Stepwise substitution of an antibody Fv against glutaredoxin

The target was a glutaredoxin from Pseudomonadota.

Target sequence (residues cited without a prefix): MFTLYGRGWCHLCDDMRDALAPLAAEFGVAVDHVDIDADPALVARYDEDVPVLLLDGVEVCRHRFDGAKVRAALALRR

Starting Fv (heavy chain H: and light chain L:, each numbered sequentially): VH: QVQLQQSGPELVRPGASVKMSCKASGYTFTDYYMHWVKQRPGQALEWIGMIYPFDESTTLNQKFRGKATLNVDKSSNTAYMQLSSLTSEDSAVYYCARSVSYLKYWGQGTTLTVSS VL: DIQMTQSPASLSASVGETVTITCRASENIGFALTWYQQKQGKSPQLLVYNANYLYEGVPSRFSGSGSGTQFSLKINSLQPEDFGGYFCQHMNRYIITFGGGTKLEVK

Predicted structure:
């Protein structure tokens, strides 16, 4: 399962979300979209480092979508 | 620690152009949007536009199209704004600011005076 | 384009008073509203983000509230250092819009 840490009204977060959607659908992997502003601990941890993308709890990329890294992480999932 | 250091004050004549800079340090320059904001004395802030240093893509407020041009130099971690065809209406303080969702870090401002 | 209408444009108050500044969005922006303080001759400083989250180090006498189209910044028990400029800001994927600002002056 992907976890995408982001926040509202965040250009990079919107771009990451848009780029991830078709790849997640292609591989049939669910995406948990987490707004860090709902949890003070997440704000303390990530703040302006969002978006942060995890696959099965392991960070894959942040700030920008990295298709090569995401596909590499999916390939190791089996 | 994040710092945005802007170039010094400018005194220019009407009709000229000016280029001001915003040097970034303490973070990865290409990972964040850089914004430019205008403030005339005693007046509200006006958003000029933004540039994403990673791919150099720009978005300008329609009011500033033809007036402002945004650029970056990734090798020096510096954002630039050029203002053209200057008039007295362009006399203002100009700020750079870094964002993700809000403008957390601001430069100290560059004062532009357009005077005959 | 989203427009932000801030009021009042200026406000006179004494130390120890409580004041409220308002900002209205031309359309529903959820909680995507930020408040800044700007002291004369200085760059803006972040006070409140996401409508009601107090930025680190900002005194607890400041509070933000509201959602949708109506937002407020409240300052309880004004201190001498609180006089200056205040403005709201909204950002979406494509644009930033600032409110017109409020100048808070000592009476």
């Amino acid at each position: 399962m992907f976890t995408l840490y982001g926040r509202g009204w965040c250009h990079l977060c919107d771009d990451m979300r848009d780029a991830l959607a078709p790849l997640a659908a292609e591989f049939g992997v669910a995406v948990d979209h987490v707004d860090i502003d709902a949890d003070p601990a997440l704000v303390a941890r990530y703040d302006e480092d969002v978006p942060v993308l995890l696959l099965d709890g392991v960070e894959v990329c942040r700030h920008r979508f990295d298709g090569a890294k995401v596909r590499a992480a999916l390939a190791l999932r089996r | 620690q994040v710092q945005l250091q802007q170039s010094g004050p400018e005194l220019v004549r009407p009709g000229a152009s000016v280029k001001m800079s915003c040097k970034a340090s303490g973070y990865t320059f290409t990972d964040y949007y850089m914004h430019w904001v205008k403030q005339r004395p005693g007046q509200a802030l006006e958003w000029i536009g933004m540039i994403y240093p990673f791919d150099e893509s720009t978005t300008l407020n329609q009011k500033f199209r033809g007036k402002a041009t945004l650029n970056v130099d990734k090798s020096s971690n510096t954002a630039y704004m050029q203002l053209s065809s200057l008039t007295s209406e362009d006399s203002a303080v100009y700020y750079c600011a870094r964002s993700v969702s809000y403008l957390k870090y601001w430069g100290q401002g560059t004062t532009l005076t357009v005077s005959s | 384009d989203i427009q932000m209408t801030q009021s009042p444009a200026s406000l006179s108050a004494s130390v120890g008073e409580t004041v409220t500044i308002t900002c209205r969005a031309s359309e529903n922006i959820g909680f995507a509203l930020t408040w800044y303080q700007q002291k004369q001759g200085k760059s803006p400083q972040l006070l409140v983000y996401n409508a009601n989250y107090l930025y680190e180090g900002v005194p607890s006498r400041f509070s933000g509230s509201g959602s949708g189209t109506q937002f407020s910044l409240k300052i309880n028990s004004l201190q001498p250092e609180d006089f200056g400029g205040y403005f709201c800001q909204h950002m979406n994927r494509y644009i930033i819009t600032f409110g017109g600002g409020t100048k808070l002056e000592v009476k």

All structures and all effects of sequence changes described here were computed predictions, and none was measured.

Step 1. The substitution L:Y53->I replaced a CDR-L2 tyrosine that lay against target D37 and hydrogen-bonded to its backbone. Our model estimated that it boosted binding over the starting design, and the variant became the current lead. The isoleucine still touched D37 but without the hydrogen bond, and H:Y102 lost its bond to D47, so the contacts did not explain the gain.

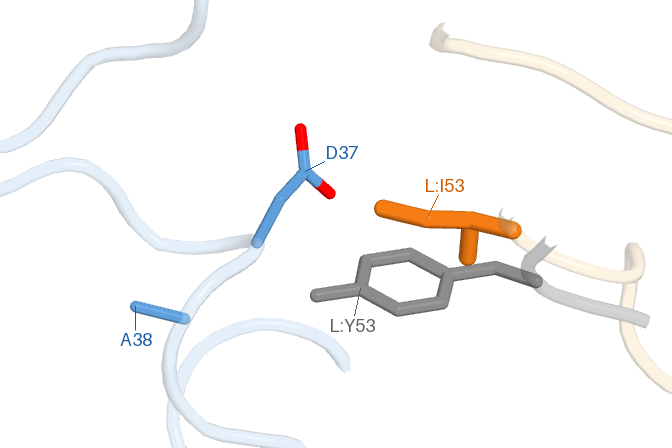
L:Y53->I beside target D37 and A38, with the old side chain in gray, the new one in orange and target residues in blue. These views use one predicted model apiece and draw its polar contacts as dashes; the text follows the consensus of the predictions, so the two can differ.

Step 2. H:Y32->F, H:V100->K, L:A32->L and L:N50->R were made together. H:Y32 had contacted E48, D49 and H63, H:V100 had rested on C10 and E48, L:A32 had touched W9, and L:N50 had only grazed it. With these in place, the target was predicted to be engaged better than by the current lead, and all four were kept. H:F32 retained only E48, but H:K100 reached L12 and hydrogen-bonded to H63 and the backbone of E48 and V50. L:L32 covered G8 and W9, while L:R50 formed a salt bridge with D35 and touched D37. Longer, positive side chains plausibly suited this acidic surface, although no substitution could be credited individually.

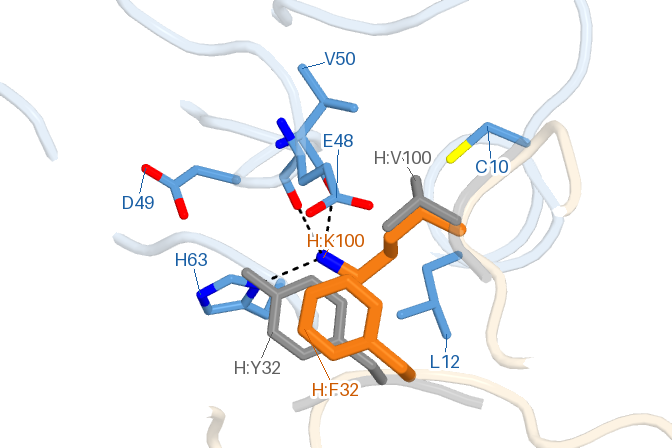
H:V100->K and H:Y32->F among target C10, L12, E48, D49, V50 and H63.

Step 3. L:M91->Y altered a CDR-L3 residue that touched W9 and H11 and bonded to W9 through its backbone. According to the structural model, it left binding essentially unaffected, and the current lead stood. The tyrosine hydrogen-bonded to H11 and D14 but gave up the bond to W9, perhaps an even exchange.

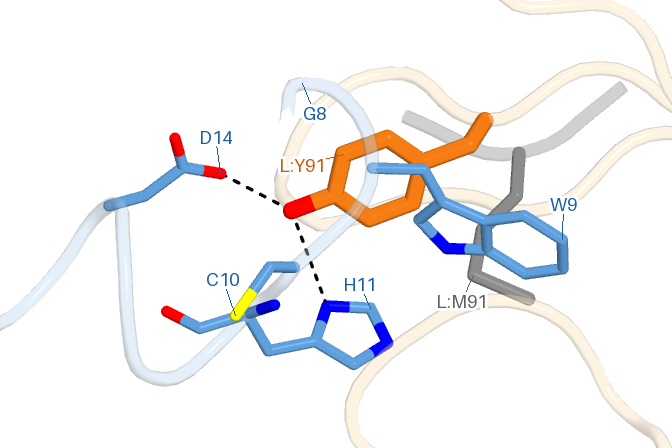
L:M91->Y near target W9, H11 and D14.

Step 4. H:R98->V, H:S99->R, H:Y105->S and L:R93->F were combined. H:R98 had paired with E48, while H:S99 and H:Y105 had brushed W9 and E48, respectively. L:R93 had contacted H11 and D14 and formed salt bridges with D15 and D18. Our model estimated that the set greatly diminished binding, and it was discarded. No reliable complex emerged. Removing arginines that faced acidic residues was a plausible cause.

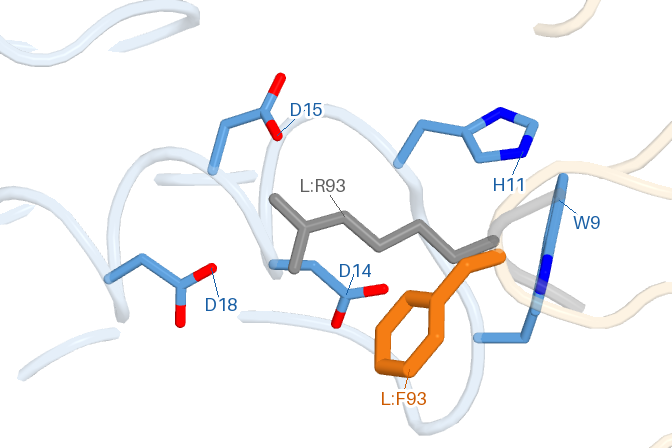
L:R93->F, laid onto the earlier pose, near target H11, D14, D15 and D18.

Step 5. The next variant carried H:D31->S, H:F32->Y, L:L32->E and L:R50->Y. H:D31 had touched H63 and paired with R64, H:F32 had rested on E48, L:L32 had covered G8 and W9, and L:R50 had engaged D35 and D37. Predicted engagement was far worse than with the current lead, which was retained. The model could not place the variant with confidence. Lost charge pairs, or a carboxylate beside the W9 ring, may have been responsible.

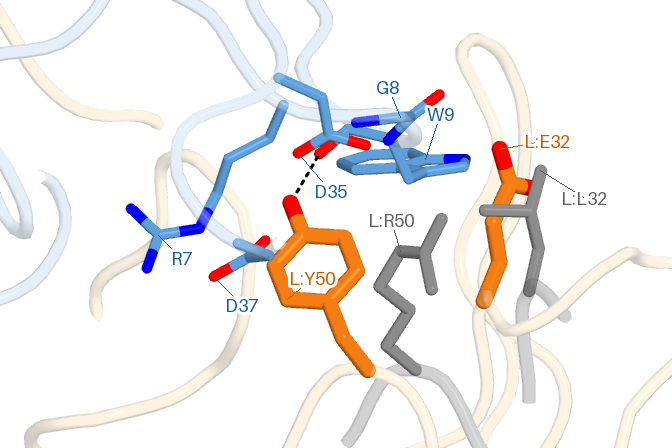
L:R50->Y and L:L32->E with target G8, W9, D35 and D37.

Step 6. H:L103->K changed a CDR-H3 leucine that had no consistent target contact. According to the structural model, it decreased binding, and it was not kept. The lysine formed a salt bridge with D47, but H:K104 lost its own, and light-chain contacts with G8 and D37 receded. The added charge seemed merely to displace its neighbor.

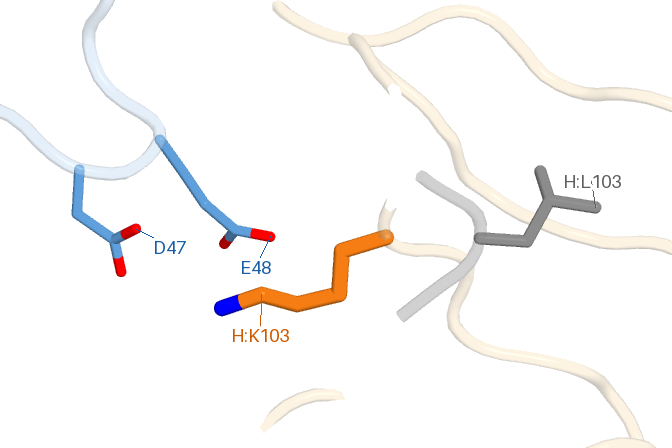
H:L103->K beside target D47 and E48.

Step 7. H:F32->Y and L:R50->N restored starting residues, and L:R93->Y accompanied them. The outgoing residues had contacted E48, the D35 and D37 pair, and the helix from H11 to D18, respectively. Our model estimated that binding fell sharply, so the current lead remained. H:Y32 regained D49 and H63, L:N50 hydrogen-bonded to D37, and L:Y93 lay against W9. These neutral contacts apparently could not replace the salt bridges to D15, D18 and D35.

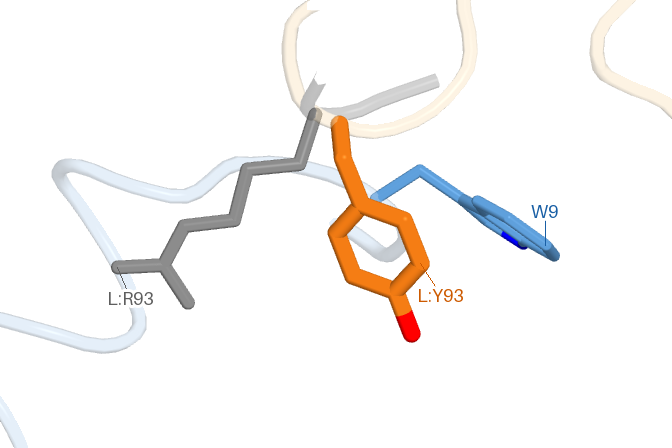
L:R93->Y near target W9, with the old binder laid onto the new pose.

Step 8. L:L32->M, L:Y49->G and L:Y94->L replaced, in order, the leucine over G8 and W9, a framework tyrosine against D37, and a tyrosine that skimmed H11. With these in place, modelled engagement was worse than with the current lead, and they were dropped. L:M32 kept W9 but not G8, neither other position held a steady contact, and L:R93 traded D18 for D14 as a salt-bridge partner. Thinner packing probably contributed.

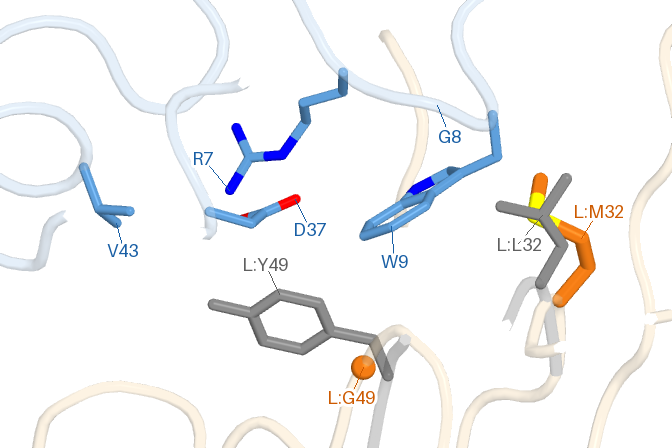
L:L32->M and L:Y49->G with target G8, W9 and D37.

Step 9. H:Y33->V and H:F54->Y were combined with L:M91->Y. H:Y33 had touched H11 and L12, H:F54 had lain against R64, and L:M91 had contacted W9 and H11. According to the structural model, the combination increased binding, and it became the current lead. H:V33 kept L12, H:Y54 kept R64, and L:Y91 touched W9 and hydrogen-bonded to D14. H:L103, L:Q89 and L:I96 also closed around W9. Because L:M91->Y alone had been neutral, the gain probably needed at least one heavy-chain substitution, perhaps by letting W9 settle between the chains.

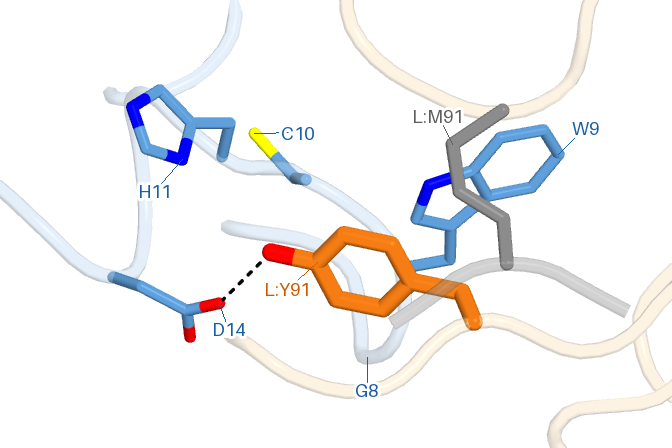
L:M91->Y with target W9, H11 and D14.

Step 10. H:E56->D shortened a CDR-H2 side chain that made no lasting target contact. Our model estimated that it did not appreciably change binding, and the current lead was kept. The aspartate also stayed clear of the target, as might be expected of a conservative change outside the interface.

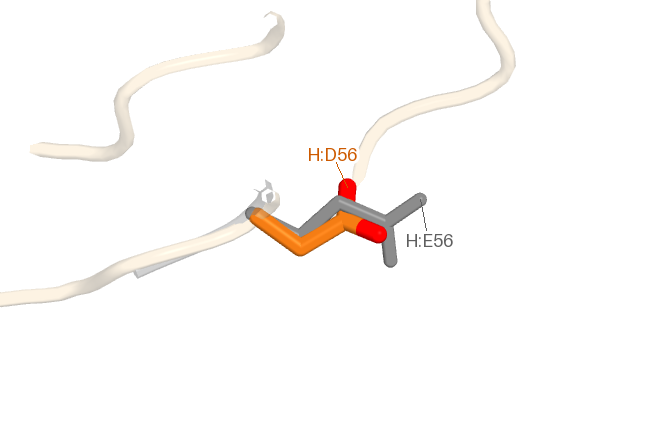
H:E56->D, with no target residue close enough to be drawn.

Step 11. H:D31->I, H:Y54->F, L:R50->F and L:R93->K were made together. H:D31 had engaged H63 and R64, H:Y54 had touched R64, L:R50 had contacted D35 and D37, and L:R93 had rested on D14 while pairing with D18. With this set, the target was predicted to be engaged far less well than by the current lead, and the variant was rejected. No dependable pose was found. Hydrophobic replacements could not have kept the salt bridges to R64 and D35, though the substitutions were not separated.

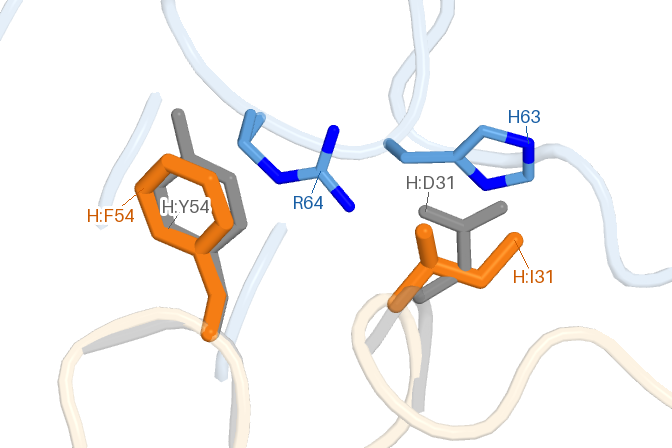
H:D31->I and H:Y54->F, laid onto the earlier pose, beside target H63 and R64.

Step 12. L:R93->K alone replaced the arginine that contacted D14 and D18. According to the structural model, it greatly decreased binding, and the arginine was retained. The lysine preserved the D18 salt bridge but left D14, and H:Y102 lost its hydrogen bond to R7. Charge alone thus appeared insufficient, and the broad guanidinium group may have fitted this helix better.

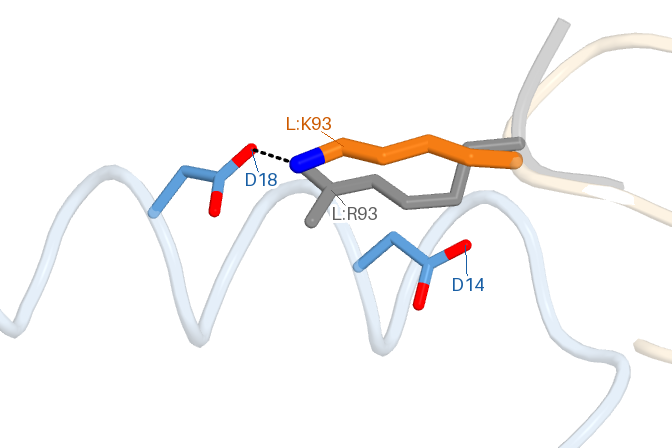
L:R93->K facing target D14 and D18.

Step 13. H:S57->K, H:Y102->I and H:L103->K were combined. H:S57 had no stable contact, H:Y102 had hydrogen-bonded to R7 and lain against R7 and W9, and H:L103 had touched W9. Our model estimated that binding was much diminished, and none was carried forward. H:K57 found no partner, H:I102 kept only W9, and H:K103 paired with D47 while H:K104 lost E48. Losing R7 and loosening the enclosure of W9 were both plausible causes.

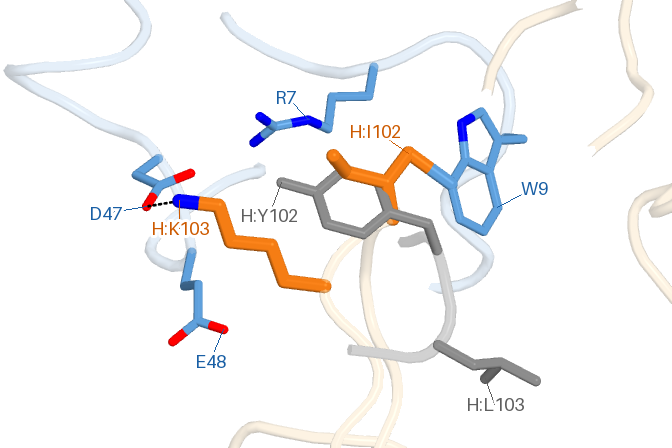
H:Y102->I and H:L103->K among target R7, W9, D47 and E48.

Step 14. H:L103->K was tried alone again, now replacing a leucine that touched W9. Predicted engagement was far worse than with the current lead, which stood. The complex could not be modelled reliably. The penalty exceeded that of step 6, possibly because the leucine had since become part of the nonpolar lining around W9.

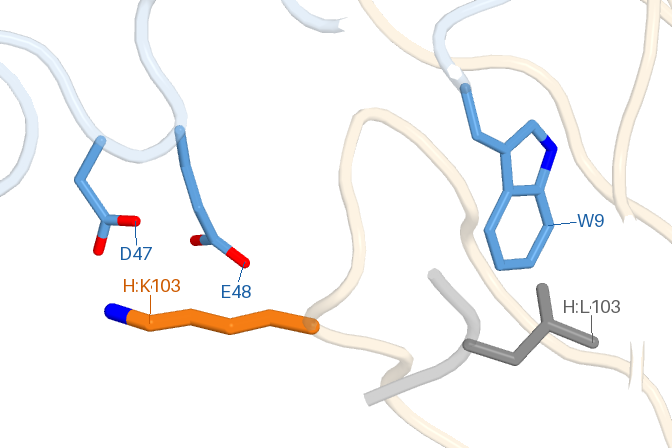
H:L103->K, laid onto the earlier pose, near target W9, D47 and E48.

Step 15. H:D31->K, H:V33->G, H:Y102->E and H:Y105->M replaced residues that contacted, respectively, H63 and R64, L12, R7 and W9, and, marginally, E48. According to the structural model, binding decreased steeply, and the variant was set aside. No convincing binding arrangement was obtained. A lysine facing R64 may have been repelled, and packing on L12 and W9 may also have suffered.

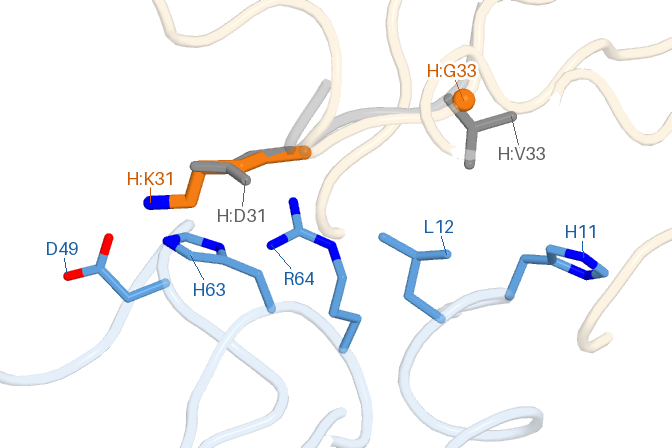
H:D31->K and H:V33->G, laid onto the earlier pose, with target L12, H63 and R64.

Step 16. H:Y102->I alone replaced the tyrosine spanning R7 and W9. Our model estimated that it greatly diminished binding, so the tyrosine stayed. The isoleucine lost R7 and scarcely reached W9, while H:L103 and L:Q89 also left W9. The aromatic ring and its hydroxyl seemed both to hold R7 and to support the neighboring packing.

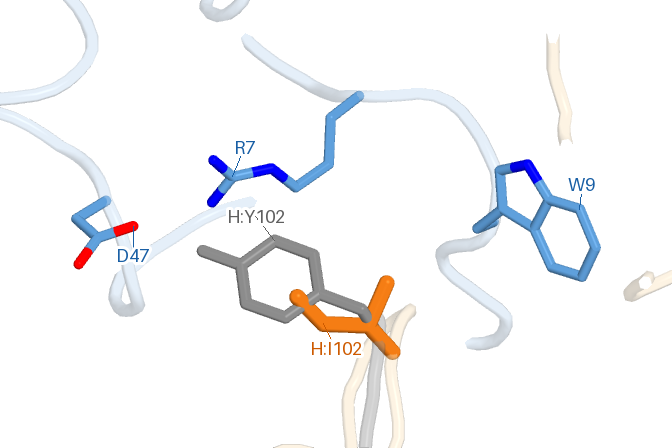
H:Y102->I near target R7, W9 and D47.

Step 17. H:Y102->I, at the same contact with R7 and W9, was joined by H:S57->K and L:I95->Y at positions with no regular target contact. With these in place, modelled engagement was far worse than with the current lead, and they were not adopted. H:I102 touched W9 but not R7, and neither H:K57 nor L:Y95 engaged the target. Given step 16, loss of H:Y102 was probably enough to account for the result.

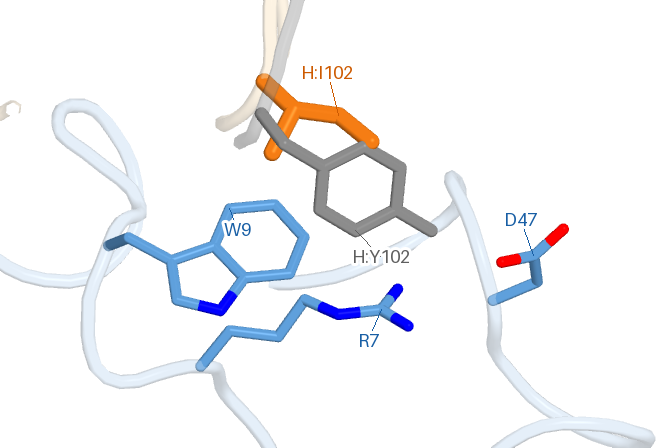
H:Y102->I in the combined variant, with target R7, W9 and D47.

Step 18. H:L103->P, H:K104->H, H:Y105->D and L:Y91->F were made together. H:L103 had touched W9, H:K104 had paired with E48, H:Y105 had grazed E48, and L:Y91 had contacted W9 and hydrogen-bonded to D14. According to the structural model, binding decreased severely, and the current lead was unchanged. No trustworthy pose resulted. Proline may have distorted CDR-H3, the loop became less positive near E48, and phenylalanine lacked the hydroxyl to bond with D14.

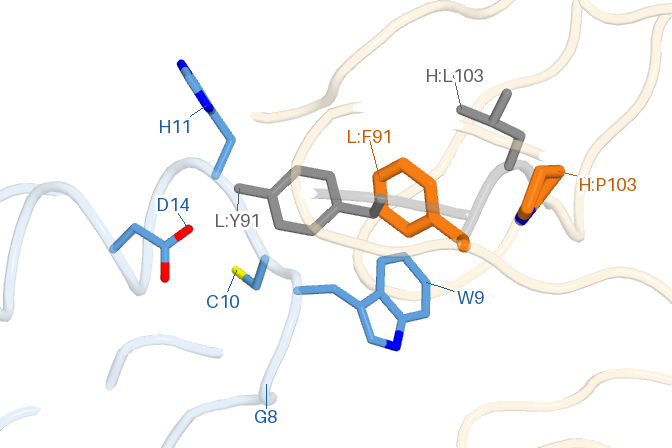
L:Y91->F and H:L103->P around target W9, H11 and D14.

The best design overall was that of step 9, carrying H:Y32->F, H:Y33->V, H:F54->Y, H:V100->K, L:A32->L, L:N50->R, L:Y53->I and L:M91->Y. It was predicted to bind far better than the starting Fv, with moderate confidence in the modelled interface.

Final sequence: VH: QVQLQQSGPELVRPGASVKMSCKASGYTFTDFVMHWVKQRPGQALEWIGMIYPYDESTTLNQKFRGKATLNVDKSSNTAYMQLSSLTSEDSAVYYCARSKSYLKYWGQGTTLTVSS VL: DIQMTQSPASLSASVGETVTITCRASENIGFLLTWYQQKQGKSPQLLVYRANILYEGVPSRFSGSGSGTQFSLKINSLQPEDFGGYFCQHYNRYIITFGGGTKLEVK

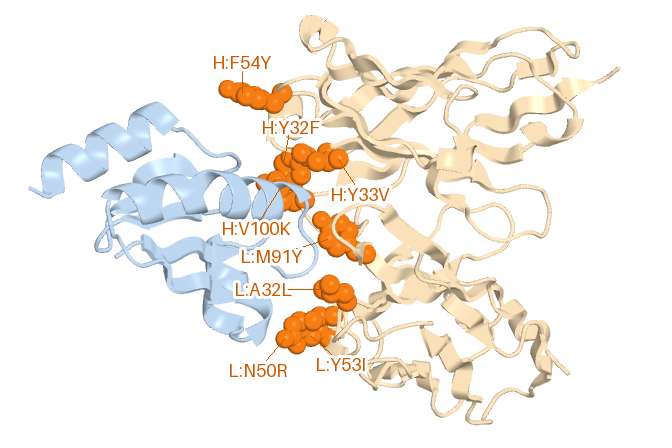
The final complex, with the target in pale blue, the binder in pale orange and side chains that differ from the start as orange spheres.

For this target, the predictions favored enclosing W9 in aromatic and aliphatic side chains, supplied by H:Y102, H:L103, L:L32, L:Y91 and L:I96, with positive residues meeting the surrounding acids. Single substitutions gave the firmest support to tyrosine at H:102 against R7 and W9, leucine at H:103, and arginine at L:93 against D14 and D18. Support was weaker, coming only from combined changes, for L:R50 at D35, H:R98 and H:K104 at E48, H:K100 at H63 and the backbone of E48 and V50, and an acidic H:D31 opposite R64. The predictions disfavored lysine at H:103 despite the nearby D47, isoleucine at H:102, and even the conservative lysine at L:93. Every variant that replaced a salt-bridging arginine or H:D31 was predicted to bind far worse, so those charge pairs appeared worth preserving.